How do you grip a surface that offers few side chains to pair with by charge or hydrogen bond? That is the problem at this site on a polyketide cyclase from Pseudonocardiaceae. Its helices and strands display mostly hydrophobic residues, with a scattering of polar ones, and our minibinder meets them with its second helix. All structures and binding outcomes here are predicted by computer, and none has been measured.

Target sequence: MVDVTRSFDVAAPPERVLDYLKNFANAEEWDPGTVSCEPLVEGPVEVGSRWRNVSKIAGIETELTYELTRLEPGRVVFVGRNDTATSTDDIGVTAANGSGTTITYHATIEFSGAAKLAAPLTKIVFEKVGADTEKSLVQVFGAPA

Starting binder: SDEEEKITEEIIKSLKVIIKEIKKLMREAKENGASKKLRKDLKVIYKILLMVLNLLKEYLADQ

In silico complex, binder last:
């Protein structure tokens, strides 16, 4: 298992942050690597909602099917799967000083079989993706004062 | 720094060798009738190696 955690502040209030992030289709706007993130079910966003996510990271394309598995005040969890990997995006959304928000983004990936040999190198990729994601989310929600 | 750039270049050279070997293993696995699962796992390893190679090349281009 490979994991990365980033914690950072944004200006937007927690309710707005949670409402935006729970809809994973919005990853097309905030996730620099996402090429497309299409809803697979109709209706309002709820636990069980799913998206087909196509991402391009360092020029290399990857597809995962994501499911919203947990939606609570202050927390949203997505699980992405394909034949070789299970990814988890566990996002904490808590009030910061003032009216802003602290986002805690915990990403994990678990590979199956021989693909587990890629784990050490994947840490390098995850650190880069995490840094880019933080920068993008700060731009979306505004930098704190 | 010049030292960091030189180390990065050496890592890139090593990654290119490893990537060539993984591509060879992928061909041999297909030719020898290896399972679909093993062939997919090798492709994941190959893709991750390419991602790291490309990130290091981007680092050098920015220096």
């Amino acid at each position: 298992m490979v994991d990365v955690t980033r914690s950072f502040d944004v200006a937007a209030p927690p309710e707005r942050v949670l409402d935006y992030l729970k809809n994973f289709a919005n990853a097309e706007e905030w996730d620099p690597g996402t090429v497309s993130c299409e809803p697979l079910v109709e209706g309002p966003v709820e636990v069980g909602s799913r998206w087909r996510n196509v991402s391009k990271i360092a020029g290399i394309e990857t597809e995962l099917t994501y499911e919203l598995t947990r939606l609570e005040p202050g927390r949203v969890v997505f699980v992405g799967r394909n034949d070789t990997a299970t990814s988890t995006d566990d996002i904490g959304v808590t009030a910061a000083n003032g009216s802003g928000t602290t986002i805690t983004y915990h990403a994990t990936i678990e590979f199956s079989g021989a693909a587990k040999l890629a784990a050490p190198l994947t840490k390098i990729v995850f650190e880069k993706v995490g840094a880019d994601t933080e920068k993008s989310l700060v731009q979306v929600f505004g930098a704190p004062a | 720094s010049d030292e960091e750039e030189k180390i990065t270049e050496e890592i890139i050279k090593s990654l290119k060798v490893i990537i060539k070997e993984i591509k060879k293993l992928m061909r041999e696995a297909k030719e020898n009738g290896a399972s679909k699962k093993l062939r997919k796992d090798l492709k994941v390893i190959y893709k991750i190696l390419l991602m790291v190679l490309n990130l290091l090349k981007e680092y050098l281009a920015d220096q």

Each mutant is compared with the parent sequence, the best design so far, and only an improvement is carried forward. Mutations are always in the binder.

What happens with L38Y and K40H? L38 only grazes the target's A114, while K40 forms a salt bridge with its D83.

Result: Computed binding goes down, and the mutant has no reliable placement on the target. Shorter, mostly neutral histidine may forfeit the salt bridge, but the bulky tyrosine could also be responsible.

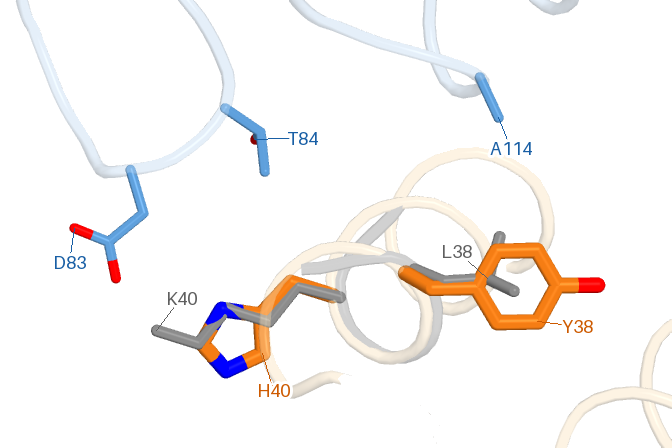
K40H and L38Y near target D83, T84 and A114, with old side chains gray, new ones orange and target residues blue. Only one of the repeated predictions is pictured each time, with dashes for its possible hydrogen bonds; a bond that most other predictions lack is treated as absent in the text.

How does I22F with I48V fare? I22, in helix 1, makes no lasting target contact, and I48, in helix 2, rests against target A118 and L121.

Result: The modelled interface improves, and this becomes the parent sequence. V48 keeps both partners, F22 has no consistent one, and binder I45 loses touch with target A115. Valine may fit more comfortably, or phenylalanine may help the binder's own packing.

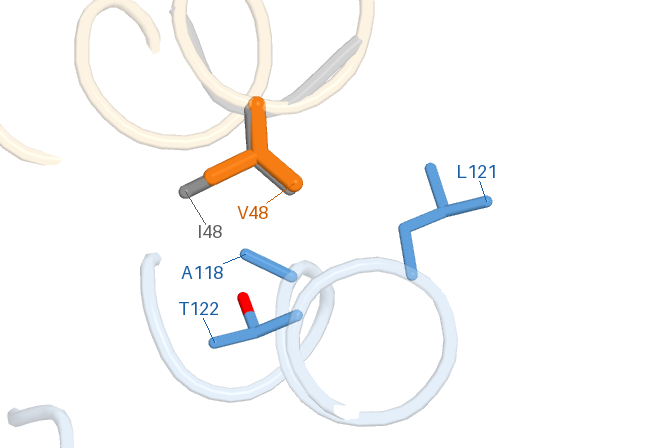
I48V beside target A118, L121 and T122.

What does V52A do to a position that leans on target L121?

Result: The modelled interaction gets weaker. A52 still reaches L121, and binder V48 picks up target T122, but alanine probably buries less hydrophobic surface.

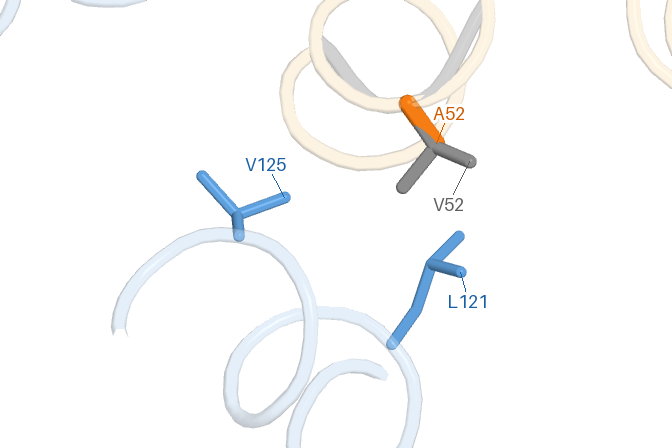
V52A with target L121 and V125.

What about D41A, I45M and M51H together? D41 touches target A114 and A115 and hydrogen-bonds to the A114 backbone. I45 meets target L117, and M51 nestles among target I57, A58, I60 and V125.

Result: The combination is predicted to be severely damaging, with no convincing bound arrangement. Removing a hydrogen-bonding group and putting a polar ring in a greasy patch are both plausible causes.

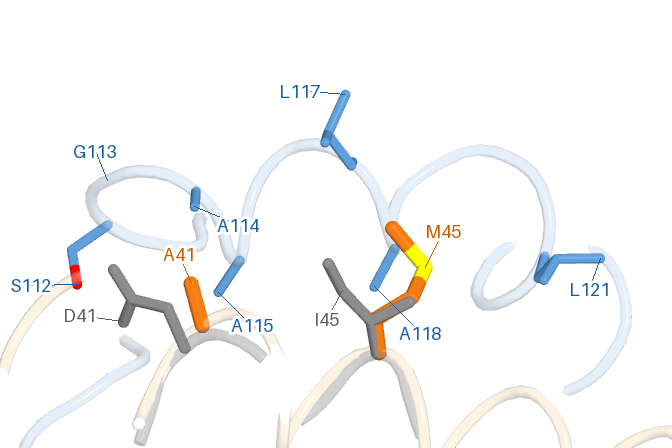
D41A and I45M laid onto the parent's pose, near target A114, A115 and L117.

And D41V with V52I? These replace the aspartate bonded to the target's A114 backbone and the valine against its L121.

Result: Computed binding drops sharply, and the binder's position becomes uncertain. Valine's side chain cannot make aspartate's hydrogen bond, which may explain the loss, though crowding by I52 could contribute.

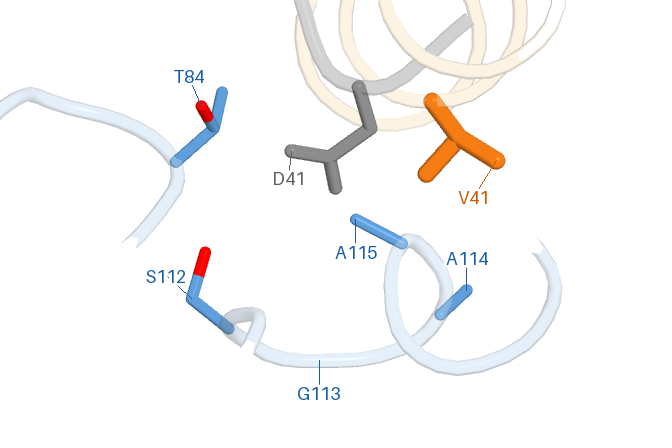
D41V beside target S112, G113, A114 and A115.

Does L50I matter, given that the leucine lies against target I60?

Result: It is predicted to be tolerated, with no real gain, so the parent sequence stays. I50 still touches I60. Binder K47 loses its hydrogen bond to the target's E61 backbone and M51 slips off target I57, apparently at little cost.

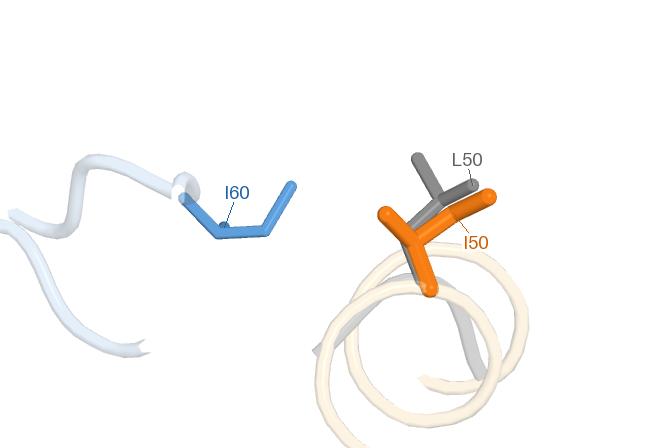
L50I next to target I60.

What follows from L49A and M51E? L49 contacts target L121, and M51 occupies the patch around target I57, I60 and V125.

Result: The modelled interface deteriorates badly, leaving no dependable pose. Burying a charge among hydrocarbon side chains is expensive, so glutamate is the likelier culprit, although it is not tested alone.

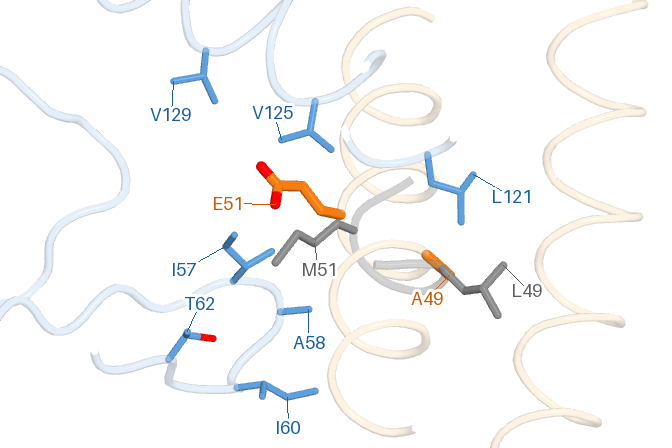
M51E and L49A among target I57, I60, L121 and V125.

How do D41H, K47L and L50M work out? D41 and K47 hydrogen-bond to the target backbone at A114 and E61 respectively, and both K47 and L50 touch target I60.

Result: The modelled interaction weakens. H41 keeps the backbone bond and adds contact with target G113, while L47 and M50 stay on I60. The E61 bond disappears, as does one between binder K37 and target S112. Histidine's bulk may disturb the fit along that loop, but the three effects cannot be separated.

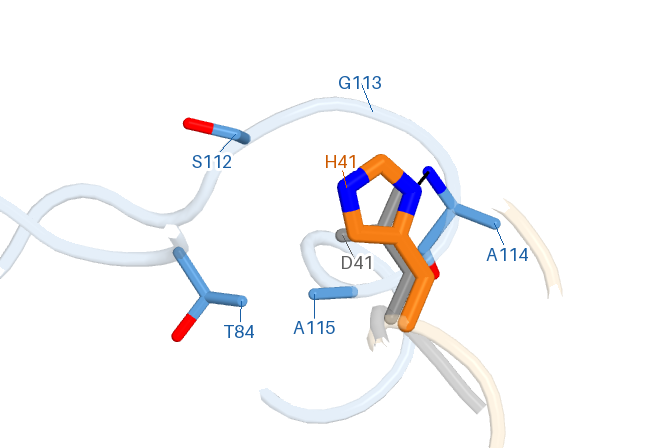
D41H with target T84, S112, G113, A114 and A115.

What does K40R do at the salt bridge with target D83?

Result: Computed binding is essentially unchanged, and lysine stays. Arginine lies against target D83 and T84 without the salt bridge, and binder K47 loses its backbone hydrogen bond. The broader contact may offset those losses.

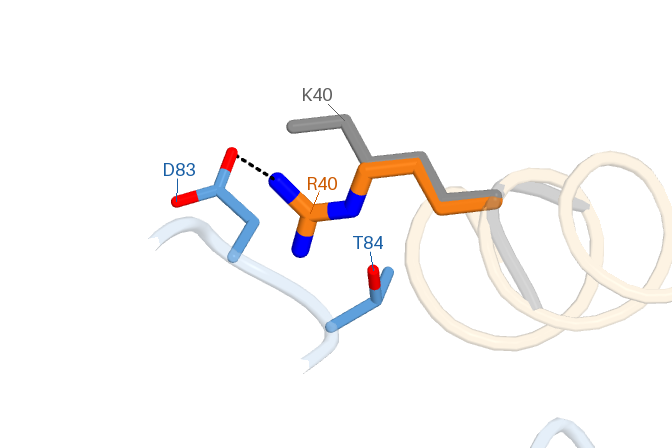
K40R beside target D83 and T84.

What comes of I45M, L50K and L55G? On the target, I45 touches L117, L50 touches I60, and L55 spans A58, V125 and K128.

Result: The modelled interaction gets much weaker, and no trustworthy pose emerges. Glycine removes a side chain and tends to loosen helices, while lysine brings charge to a hydrophobic contact. Either could hurt, as could the methionine.

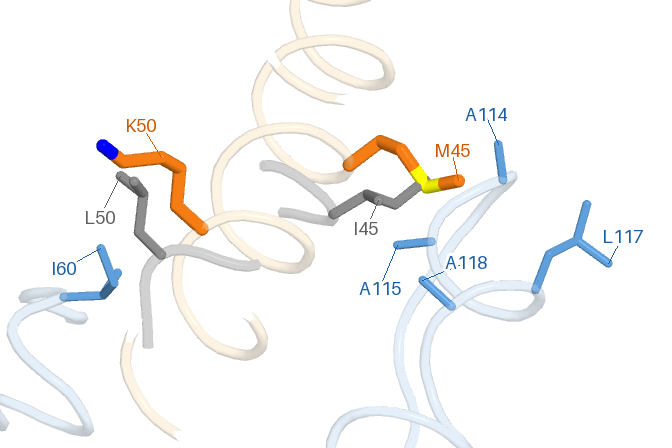
I45M and L50K near target I60, A115 and L117.

Does the charge reversal E9K make a difference? E9 sits in helix 1, without a regular target partner.

Result: The mutation is predicted to be tolerated but is not kept. K9 finds no partner either, which probably explains the unchanged outcome.

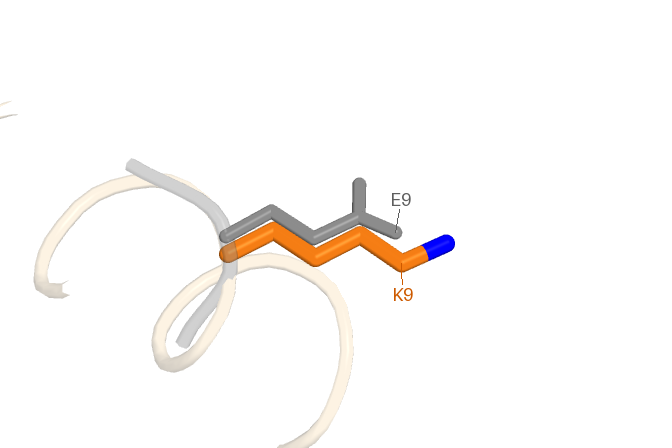
E9K, with no target residue close enough to draw.

How does V44I fare where valine fits against target T84, F111 and A115?

Result: It is predicted to be damaging. Isoleucine touches the same residues, so the contacts alone do not explain why. The space may be too snug for another carbon.

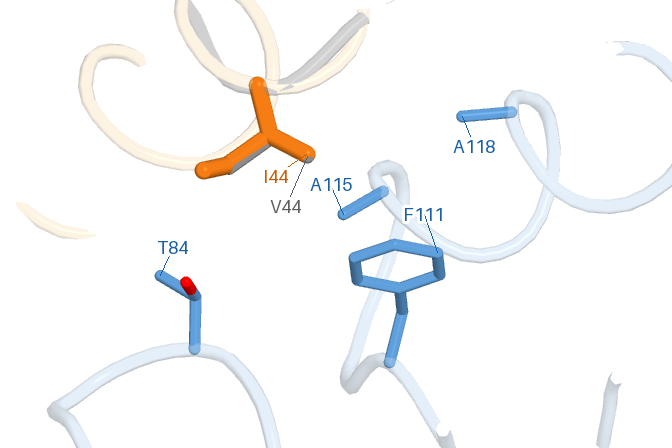
V44I among target T84, F111, A115 and A118.

What about K37Q, which replaces a lysine hydrogen-bonded to target S112?

Result: Computed binding goes up, and Q37 joins the parent sequence. It hydrogen-bonds to the target's D83 backbone, while binder K40 gains packing against D83 and binder D41 bonds to S112. Glutamine's neutral amide, both donor and acceptor, may suit this polar network better.

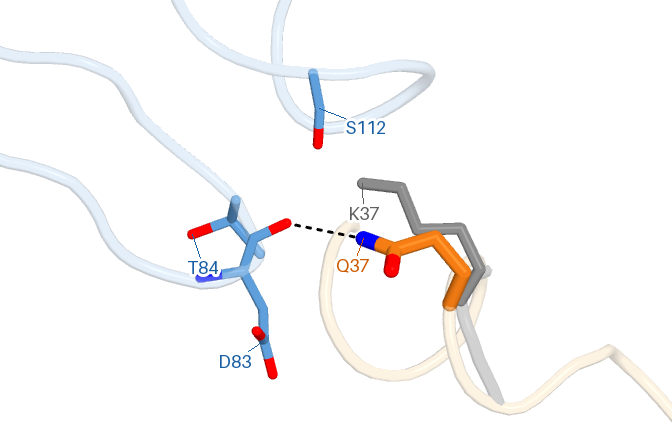
K37Q near target D83, T84 and S112.

What happens with E21T, K47L and L49A? E21, in helix 1, has no persistent target contact. K47 touches target I60 and bonds to the E61 backbone, and L49 rests on target L121.

Result: The set is predicted to be advantageous, and all three enter the parent sequence. T21 stays off the target, L47 keeps I60 without the hydrogen bond, and A49 only brushes L121. Binder I45 regains target A115, and V52 reaches target I124, so perhaps the helix settles more closely. No single mutation can claim the credit, but K47L and L49A both appeared in losing mutants, so a poor combination does not condemn every member.

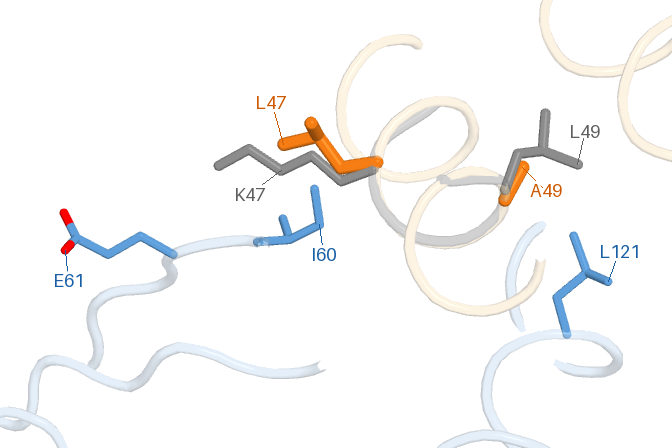
K47L and L49A with target I60, E61 and L121.

How about I18T with I45V? I18, in helix 1, lacks a stable target contact, while I45 now touches target A115, L117 and A118.

Result: Computed binding holds about level, and neither mutation is kept. V45 retains those partners and binder F22 reaches L117, possibly compensating as Q37 and D41 lose the hydrogen bonds that both make to target S112 in the parent sequence.

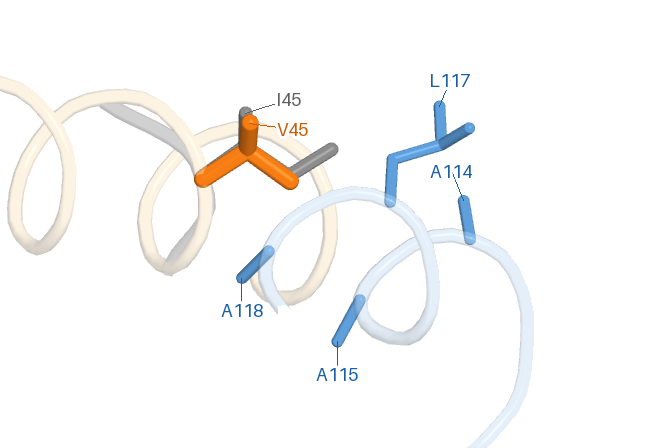
I45V beside target A114, A115, L117 and A118.

What do V44A, I45V and L55V do together? V44 sits against target T84, F111 and A115, I45 against A115, L117 and A118, and L55 against A58, V125 and K128.

Result: The modelled interface deteriorates greatly. A44 keeps only T84, V45 holds its partners, and V55 trades A58 and V125 for target I124. The S112 hydrogen bonds also go, and new contacts, including a salt bridge from binder E58 to target K128, do not compensate. Since I45V was tolerated alongside I18T, lost packing at 44 or 55 is the likelier cause.

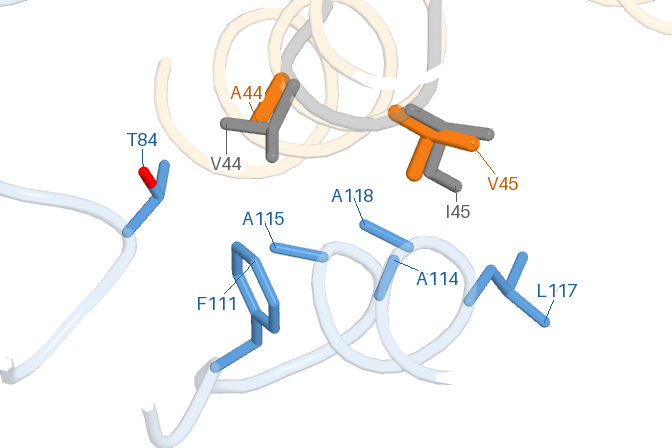
I45V and V44A near target T84, F111, A115 and L117.

The best design carries E21T, I22F, K37Q, K47L, I48V and L49A. Its interface is confidently modelled, and its predicted binding is far better than that of the starting binder.

Final binder: SDEEEKITEEIIKSLKVIIKTFKKLMREAKENGASKQLRKDLKVIYLVALMVLNLLKEYLADQ

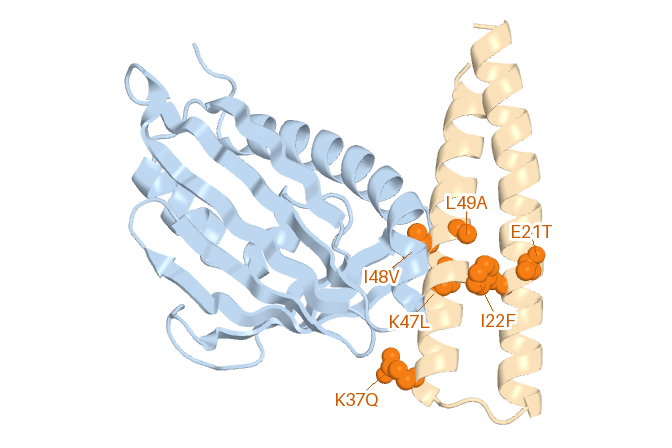
The final complex, with the target pale blue, the binder pale orange and side chains that differ from the start as orange spheres.

What does this target want? The predictions favor a helix with a closely fitted hydrophobic face. Binder V44 sits against target F111, I45 against L117, and V48 and V52 along L121. Binder L47 and L50 cover target I60, while M51 and L55 reach V125. Size appears to matter: valine beats isoleucine at 44 and alanine at 52, whereas 45 and 50 accept some similar hydrophobic residues, and 49 can be small.

At the target's loops, the predictions favor polar partners: glutamine at binder position 37 for D83 and S112, lysine or arginine at 40 beside D83, and aspartate at 41 for S112 and the A114 backbone. Binder N54 bonds to the target's A58 backbone but was never varied. The changes to avoid, with the caveat that each was tried only in combination, are polar or charged residues at 51, replacing D41, and shrinking V44 or L55.